Minibinder variants against tubulin-specific chaperone A

Target, tubulin-specific chaperone A from Agaricales (possibly one domain): MSDINNLKRQLKIKTGAAKRLFKEKGLYQKEAEEMKRKLDKLRADGVPEDEWEVKNTARLCEESNKMIQDSSERLGSTVTELRQTIVAAKKEATLAKDTDLLAAEEILEAASI

Starting minibinder, 85 residues: SNEEKVKEDLEILERRMEFLLDRVEENADTEEEAQKQIARLDELMEDMRKASEKNGLTELYEEYKKRFDKIKEEVKKALEEKRNQ

Folding the sequences together gives this model.
């Protein structure tokens, strides 16, 4: 029965990771949009590229875009592993209504959209 | 105002360190990935130290640096605990 306990543990771990990554990706997308607007306005106002505001805003925007890419890549990997774990868990009749399995299926559907 | 702008950027960095803590606690990052992120956030905080000093806002920076460092220590502690499991 260690396989069933391992499946439940993996469901919980990967569901949590997917939820965090999905939320984080959305927050970084919002930040990147906000920083892009701020940067565009600074440049339209003629603020030189060597001013601290322009440099900091550009750096923060660049980092937000890196975090979006990083979160998307990790989310994709986590979703792939979670899908495999869900398939394995569905083969076990004792897990049919397991709350960890149901939660995993919910985040899989949300993250796939 | 420059104070509001500096404060906004400092709050973003604090939030990013909080997100890193959450990812480490949820096992979403490896220790290597988390350490790289700490280094990147430390670089950005140093940029903010310089910007804050240039604008006469060192006291504001020091207040946020304390918050940022406290969360960073929590990240390091969480990584240490994961290593011992």
């Amino acid at each position: 029965m260690s396989d069933i306990n391992n499946l439940k543990r993996q469901l919980k771990i990967k569901t949590g990771a997917a939820k965090r990554l999905f939320k984080e990706k959305g927050l970084y997308q919002k930040e990147a949009e906000e920083m892009k607007r701020k940067l565009d306005k600074l440049r339209a106002d003629g603020v030189p590229e060597d001013e601290w505001e322009v440099k900091n805003t550009a750096r923060l925007c660049e980092e937000s875009n890196k975090m979006i890419q990083d979160s998307s890549e990790r989310l994709g990997s986590t979703v792939t592993e979670l899908r495999q774990t869900i398939v394995a868990a569905k083969k076990e009749a004792t897990l049919a209504k397991d709350t960890d399995l149901l939660a995993a299926e919910e985040i899989l559907e949300a993250a796939s959209i | 105002s420059n104070e509001e702008k500096v404060k906004e950027d400092l709050e973003i960095l604090e939030r990013r360190m909080e997100f890193l803590l959450d990812r480490v606690e949820e096992n979403a990052d490896t220790e290597e990935e988390a350490q790289k992120q700490i280094a990147r956030l430390d670089e950005l905080m140093e940029d903010m130290r310089k910007a804050s000093e240039k604008n006469g806002l060192t006291e504001l920076y020091e207040e946020y640096k304390k918050r940022f460092d406290k969360i960073k220590e929590e990240v390091k502690k969480a990584l240490e605990e994961k290593r011992n499991q």

The site is helical. Target Trp52, Leu60, Tyr28 and Met67 offer nonpolar surface among charged residues, including Glu31, Glu53, Arg20 and Arg74. The binder meets it with helices 1 and 2 and the loop between them. All structures and binding effects here are model predictions, not experimental findings. Each variant is made from the reference, the best design so far, initially the starting sequence.

Applied to this binder, valine 6 to isoleucine is predicted to be neutral for binding. Either side chain rests against target Trp52 from helix 1, and the extra carbon brings no evident benefit. Val6 stays.

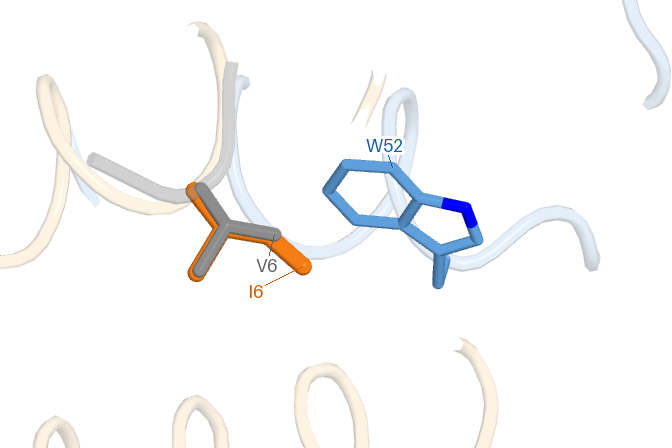
Valine 6 to isoleucine beside target Trp52, with the old side chain gray, the new one orange and the target blue. Each close-up shows one of several predicted models, with close polar atoms joined by dashes; the description keeps to bonds found in a majority of the models.

Modeling suggests that, upon mutating lysine 5 to arginine, the binder retains its affinity. Arginine preserves the salt bridge from helix 1 to target Glu53 and also reaches target Lys38. Either positive residue appears to serve, and Lys5 stays.

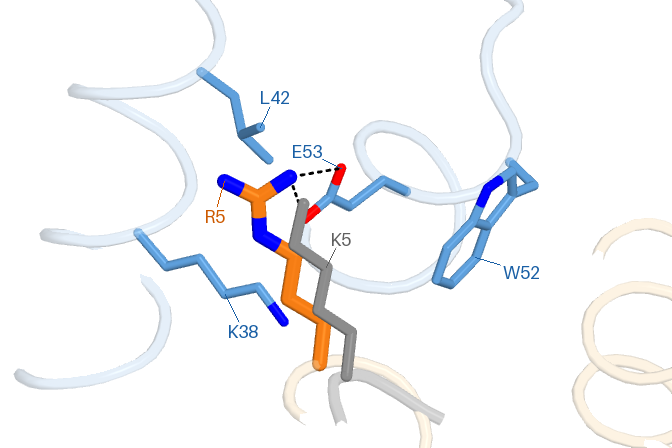
Lysine 5 to arginine, with target Lys38, Leu42, Trp52 and Glu53.

With lysine 76 to isoleucine and glutamine 85 to glutamate, the binder is predicted to hold the target just as firmly. These positions, in helix 3 and at the chain's end, make no lasting target contact before or after. Neither mutation is kept.

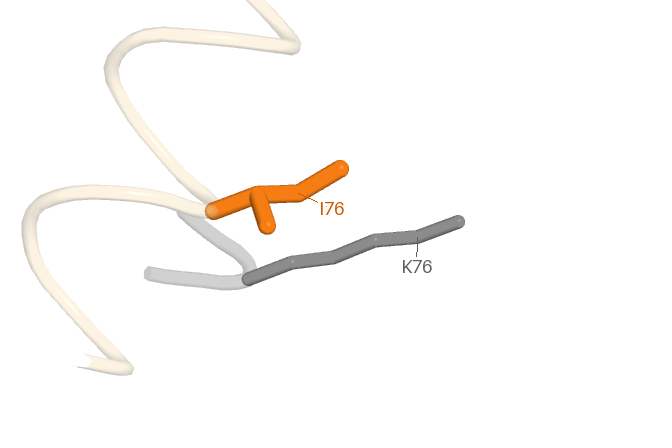
Lysine 76 to isoleucine, with no target residue nearby.

The variant combining lysine 5 to glutamate and glutamine 37 to phenylalanine is predicted to be affinity-lowering. It cannot be placed reliably on the target, so its contacts are unknown. Reversing the charge opposite target Glu53 plausibly turns attraction into repulsion, though the helix 2 mutation beside target Met67 could also contribute. Both are dropped.

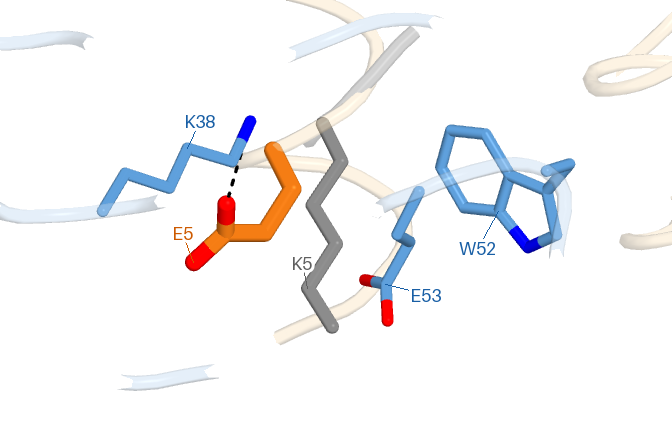
Lysine 5 to glutamate, with target Lys38, Trp52 and Glu53.

Judged against the reference, glutamate 43 to asparagine leaves the computed hold neither firmer nor looser. Binder Glu43, on helix 2, only grazes target Arg59, so there seems little to lose when asparagine makes no persistent contact. Glu43 stays.

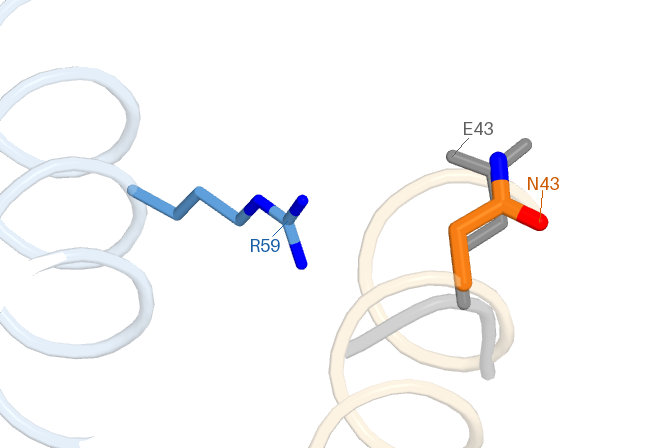
Glutamate 43 to asparagine, with target Arg59.

Isoleucine 12 to tyrosine is predicted to be neutral for binding. On helix 1, tyrosine keeps the packing against target Met35 and Leu60, adds Glu31 and hydrogen-bonds to Ser64. Binder Arg16 meanwhile loses its polar links to target Glu31, Leu60 and Ser64, which may cancel the gain. Ile12 stays.

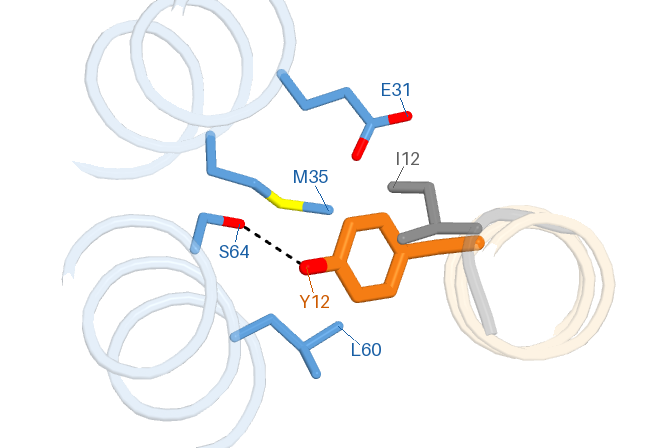
Isoleucine 12 to tyrosine, with target Glu31, Met35, Leu60 and Ser64.

Modeling suggests that the binder retains its affinity with glutamine 37 to phenylalanine alone. Both residues lie against target Met67, and Gln37 stays. This points to the charge reversal at binder position 5 as the likely liability in the earlier pair.

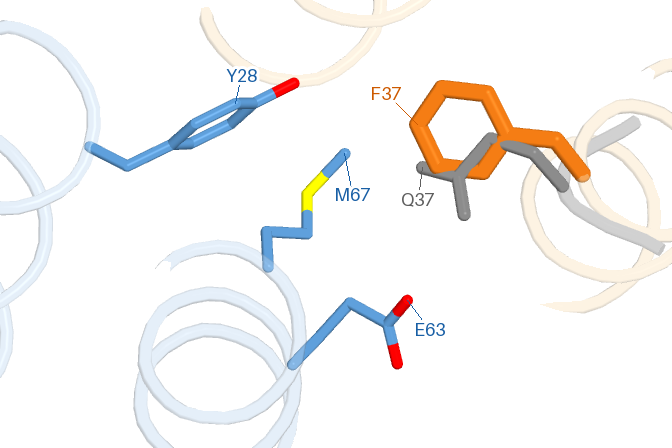
Glutamine 37 to phenylalanine, with target Tyr28, Glu63 and Met67.

With arginine 16 to histidine and aspartate 29 to isoleucine, the binder is predicted to hold the target far more firmly. On helix 1, histidine still meets target Tyr28, replaces the Glu31 salt bridge with a hydrogen bond, and gives up bonds to Ser64 and the Leu60 backbone. In the loop, isoleucine loses the salt bridge to target Arg74 and only brushes it. Binder Arg23 gains a hydrogen bond to target Ser71. A compact ring may fit beside Tyr28 better than a long charged chain, but neither mutation is isolated. This variant becomes the reference.

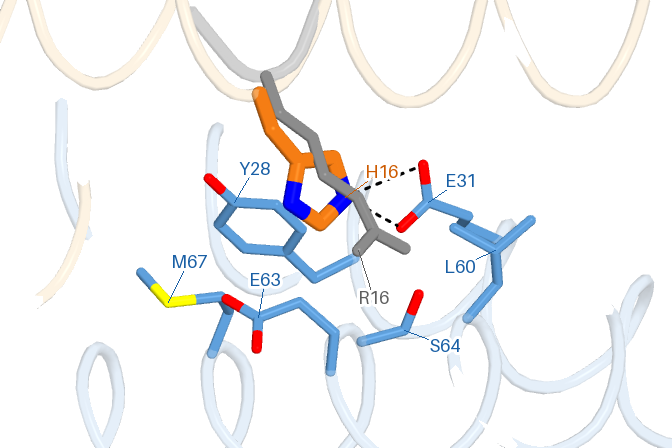
Arginine 16 to histidine, with target Tyr28, Glu31, Leu60 and Ser64.

The aspartate 9 to phenylalanine variant is predicted to be affinity-enhancing. Aspartate on helix 1 pairs with target Lys38 and touches Leu60. Phenylalanine gives up that salt bridge but spreads across target Trp52, Glu53, Asn56, Thr57 and Leu60. Covering this partly nonpolar patch probably outweighs the lost charge pair. Phe9 is carried forward.

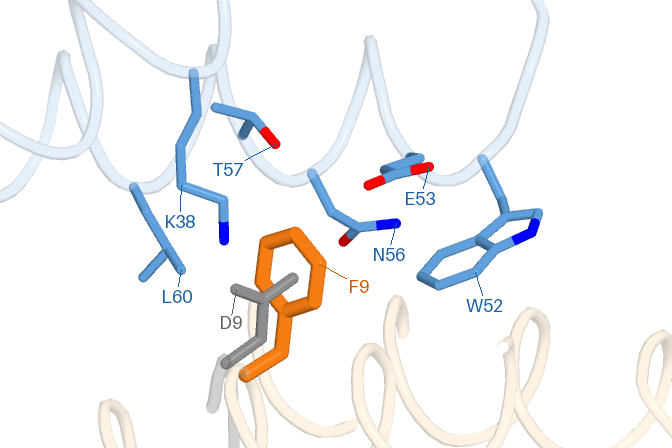
Aspartate 9 to phenylalanine, with target Lys38, Trp52, Asn56, Thr57 and Leu60.

Judged against the reference, glutamate 26 to aspartate with alanine 28 to valine gives a firmer predicted hold. At the end of helix 1, aspartate turns simple contact with target Arg20 into a salt bridge and touches Ala17. In the loop, alanine touches target Ala17, Arg20 and Leu21, whereas valine keeps Leu21 and hydrogen-bonds through its backbone to Arg74. Together they may seat the loop better, and both enter the reference.

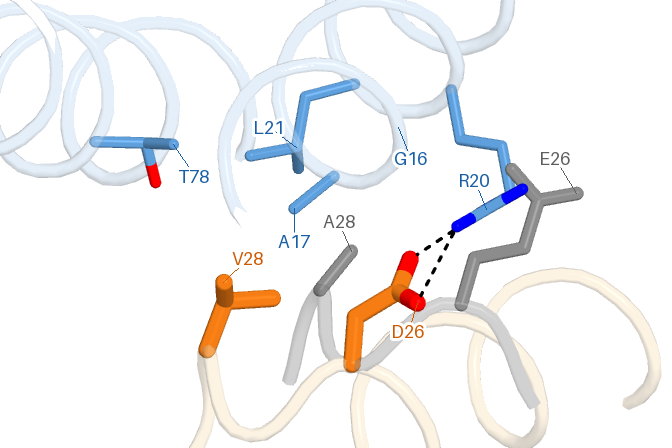
Alanine 28 to valine and glutamate 26 to aspartate, with target Ala17, Arg20 and Leu21.

Applied together, isoleucine 29 to leucine and arginine 40 to lysine are predicted to be neutral for binding. Isoleucine now rests on target Arg74, which leucine only skims. On helix 2, lysine loses the salt bridge to target Glu63 but avoids the like charge of Lys66, possibly an even trade. The reference stands.

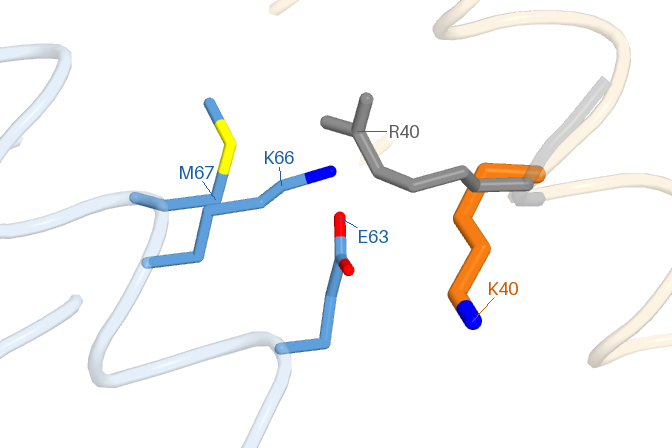
Arginine 40 to lysine, with target Glu63, Lys66 and Met67.

Modeling suggests that affinity is retained upon mutating phenylalanine 19 to tyrosine. Either ring on helix 1 covers target Glu24, Leu27 and Tyr28, and the hydroxyl adds no hydrogen bond to the target. Phe19 stays.

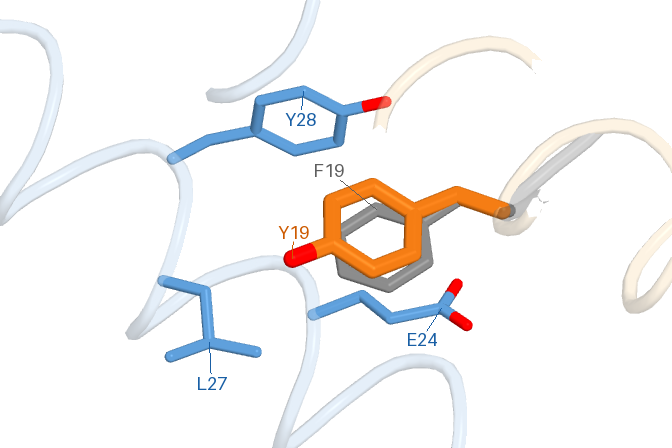
Phenylalanine 19 to tyrosine, with target Glu24, Leu27 and Tyr28.

With histidine 16 to arginine and aspartate 26 to glutamate, the binder is predicted to hold the target far less firmly. Arginine regains its salt bridge to target Glu31 and hydrogen bond to Ser64, while glutamate keeps the bridge to target Arg20 but leaves Ala17. These contacts do not explain so large a loss. Position 16 also figures in the earlier large gain, suggesting a preference for histidine without isolating it. His16 and Asp26 stay.

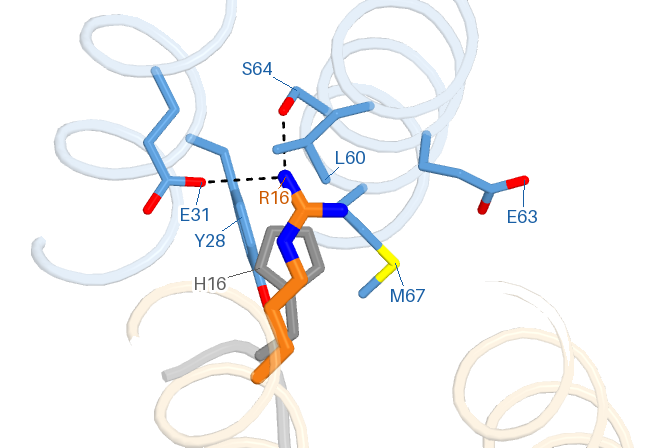
Histidine 16 to arginine, with target Tyr28, Glu31, Glu63 and Ser64.

The aspartate 22 to asparagine variant is predicted to be affinity-preserving. On helix 1, the amide stays against target Arg20 and replaces a like-charge approach to Glu24 with a hydrogen bond. That looks favorable, and the contacts leave the lack of gain unexplained. Asp22 stays.

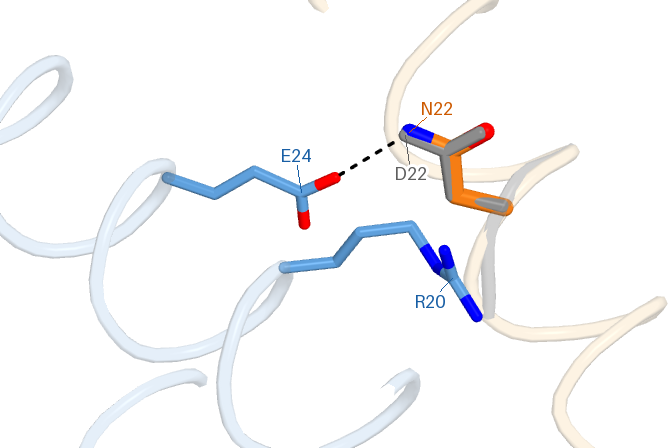
Aspartate 22 to asparagine, with target Arg20 and Glu24.

Against the reference, asparagine 27 to aspartate with methionine 48 to leucine gives a computed hold neither firmer nor looser. Loop position 27 has no regular target partner in either form, and leucine on helix 2 meets target Asn56 as methionine does. Neither mutation is kept.

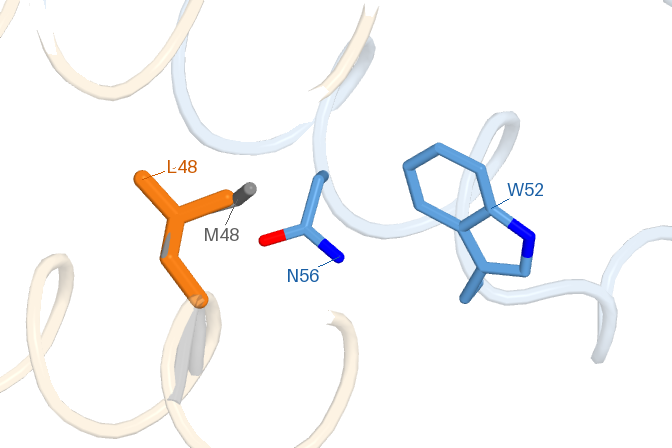
Methionine 48 to leucine, with target Trp52 and Asn56.

Applied together, isoleucine 29 to tryptophan and glutamine 37 to isoleucine are predicted to be detrimental to binding. Packing against target Arg74 dwindles to a glancing contact, while position 37 still meets target Met67. Leucine's similar loss at 29 is tolerated, so tryptophan's bulk or the branched residue at 37 may be responsible. Both are dropped.

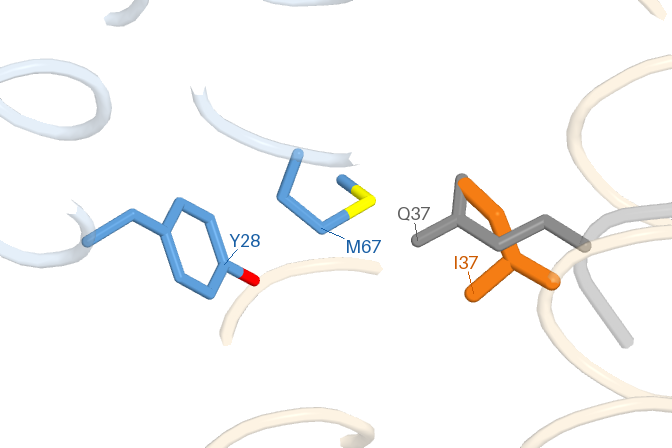
Glutamine 37 to isoleucine, with target Tyr28 and Met67.

Modeling suggests that, with phenylalanine 9 to tyrosine and glutamate 33 to serine, the binder retains its affinity. Tyrosine still covers target Trp52, Asn56 and Leu60, reaches Met35 and hydrogen-bonds to Thr57. Serine on helix 2 loses the salt bridge to target Arg74. The effects may be small or may cancel, and the reference stands.

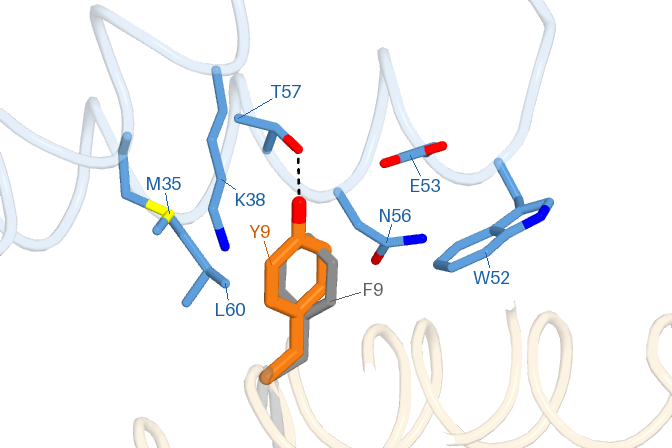
Phenylalanine 9 to tyrosine, with target Met35, Trp52, Asn56, Thr57 and Leu60.

With asparagine 2 to tyrosine and glutamate 33 to aspartate, the binder is expected to hold the target just as firmly. At the start of helix 1, asparagine grazes target Trp52, and tyrosine only brushes Trp52 and Glu53. Aspartate preserves the salt bridge to target Arg74. Neither mutation is kept.

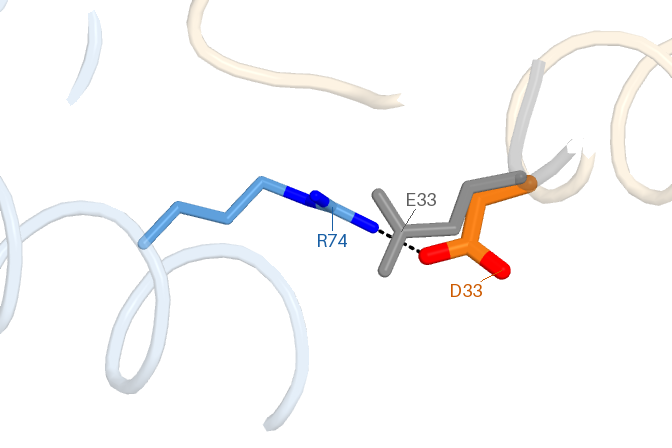
Glutamate 33 to aspartate, with target Arg74.

The best design overall carries Phe9, His16, Asp26, Val28 and Ile29. It is predicted to bind far better than the start, with a confidently modeled interface.

Final sequence: SNEEKVKEFLEILERHMEFLLDRVEDNVITEEEAQKQIARLDELMEDMRKASEKNGLTELYEEYKKRFDKIKEEVKKALEEKRNQ

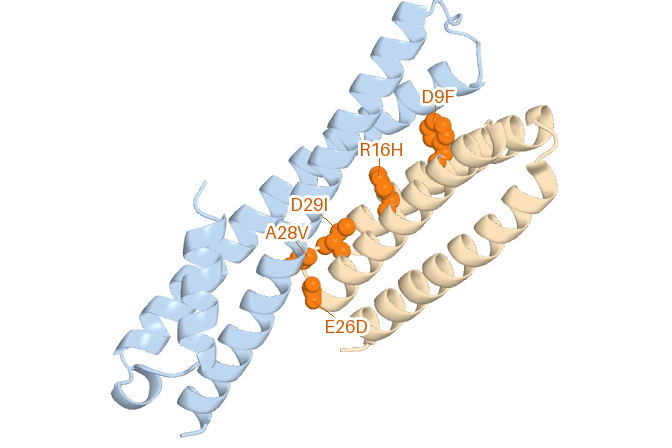
The final complex, with the target pale blue, the binder pale orange and side chains that differ from the start as orange spheres.

For this target, the predictions favor a row of rings along binder helix 1. The clearest case is an aromatic residue at 9, against target Trp52 and Leu60. Histidine at 16 meets target Tyr28 and Glu31, and phenylalanine or tyrosine at 19 covers target Leu27 and Tyr28. Around the loop, they favor a short acid at 26 for target Arg20, valine at 28 for Leu21, and a medium aliphatic residue at 29 beside Arg74. Support for 16, 26, 28 and 29 comes only from paired mutations.

Salt bridges complete the modeled interface, including binder Lys5 to target Glu53, binder Arg23 to target Glu24 and Asp70, and binder Asp47 to target Arg59. Conservative swaps at 5, 6, 22 and 48 change little. The predictions argue against an acid at 5 or 9, Arg16 together with Glu26, and Trp29 together with Ile37. Where the target offers nonpolar surface, they tend to favor a well-fitting side chain over another salt bridge.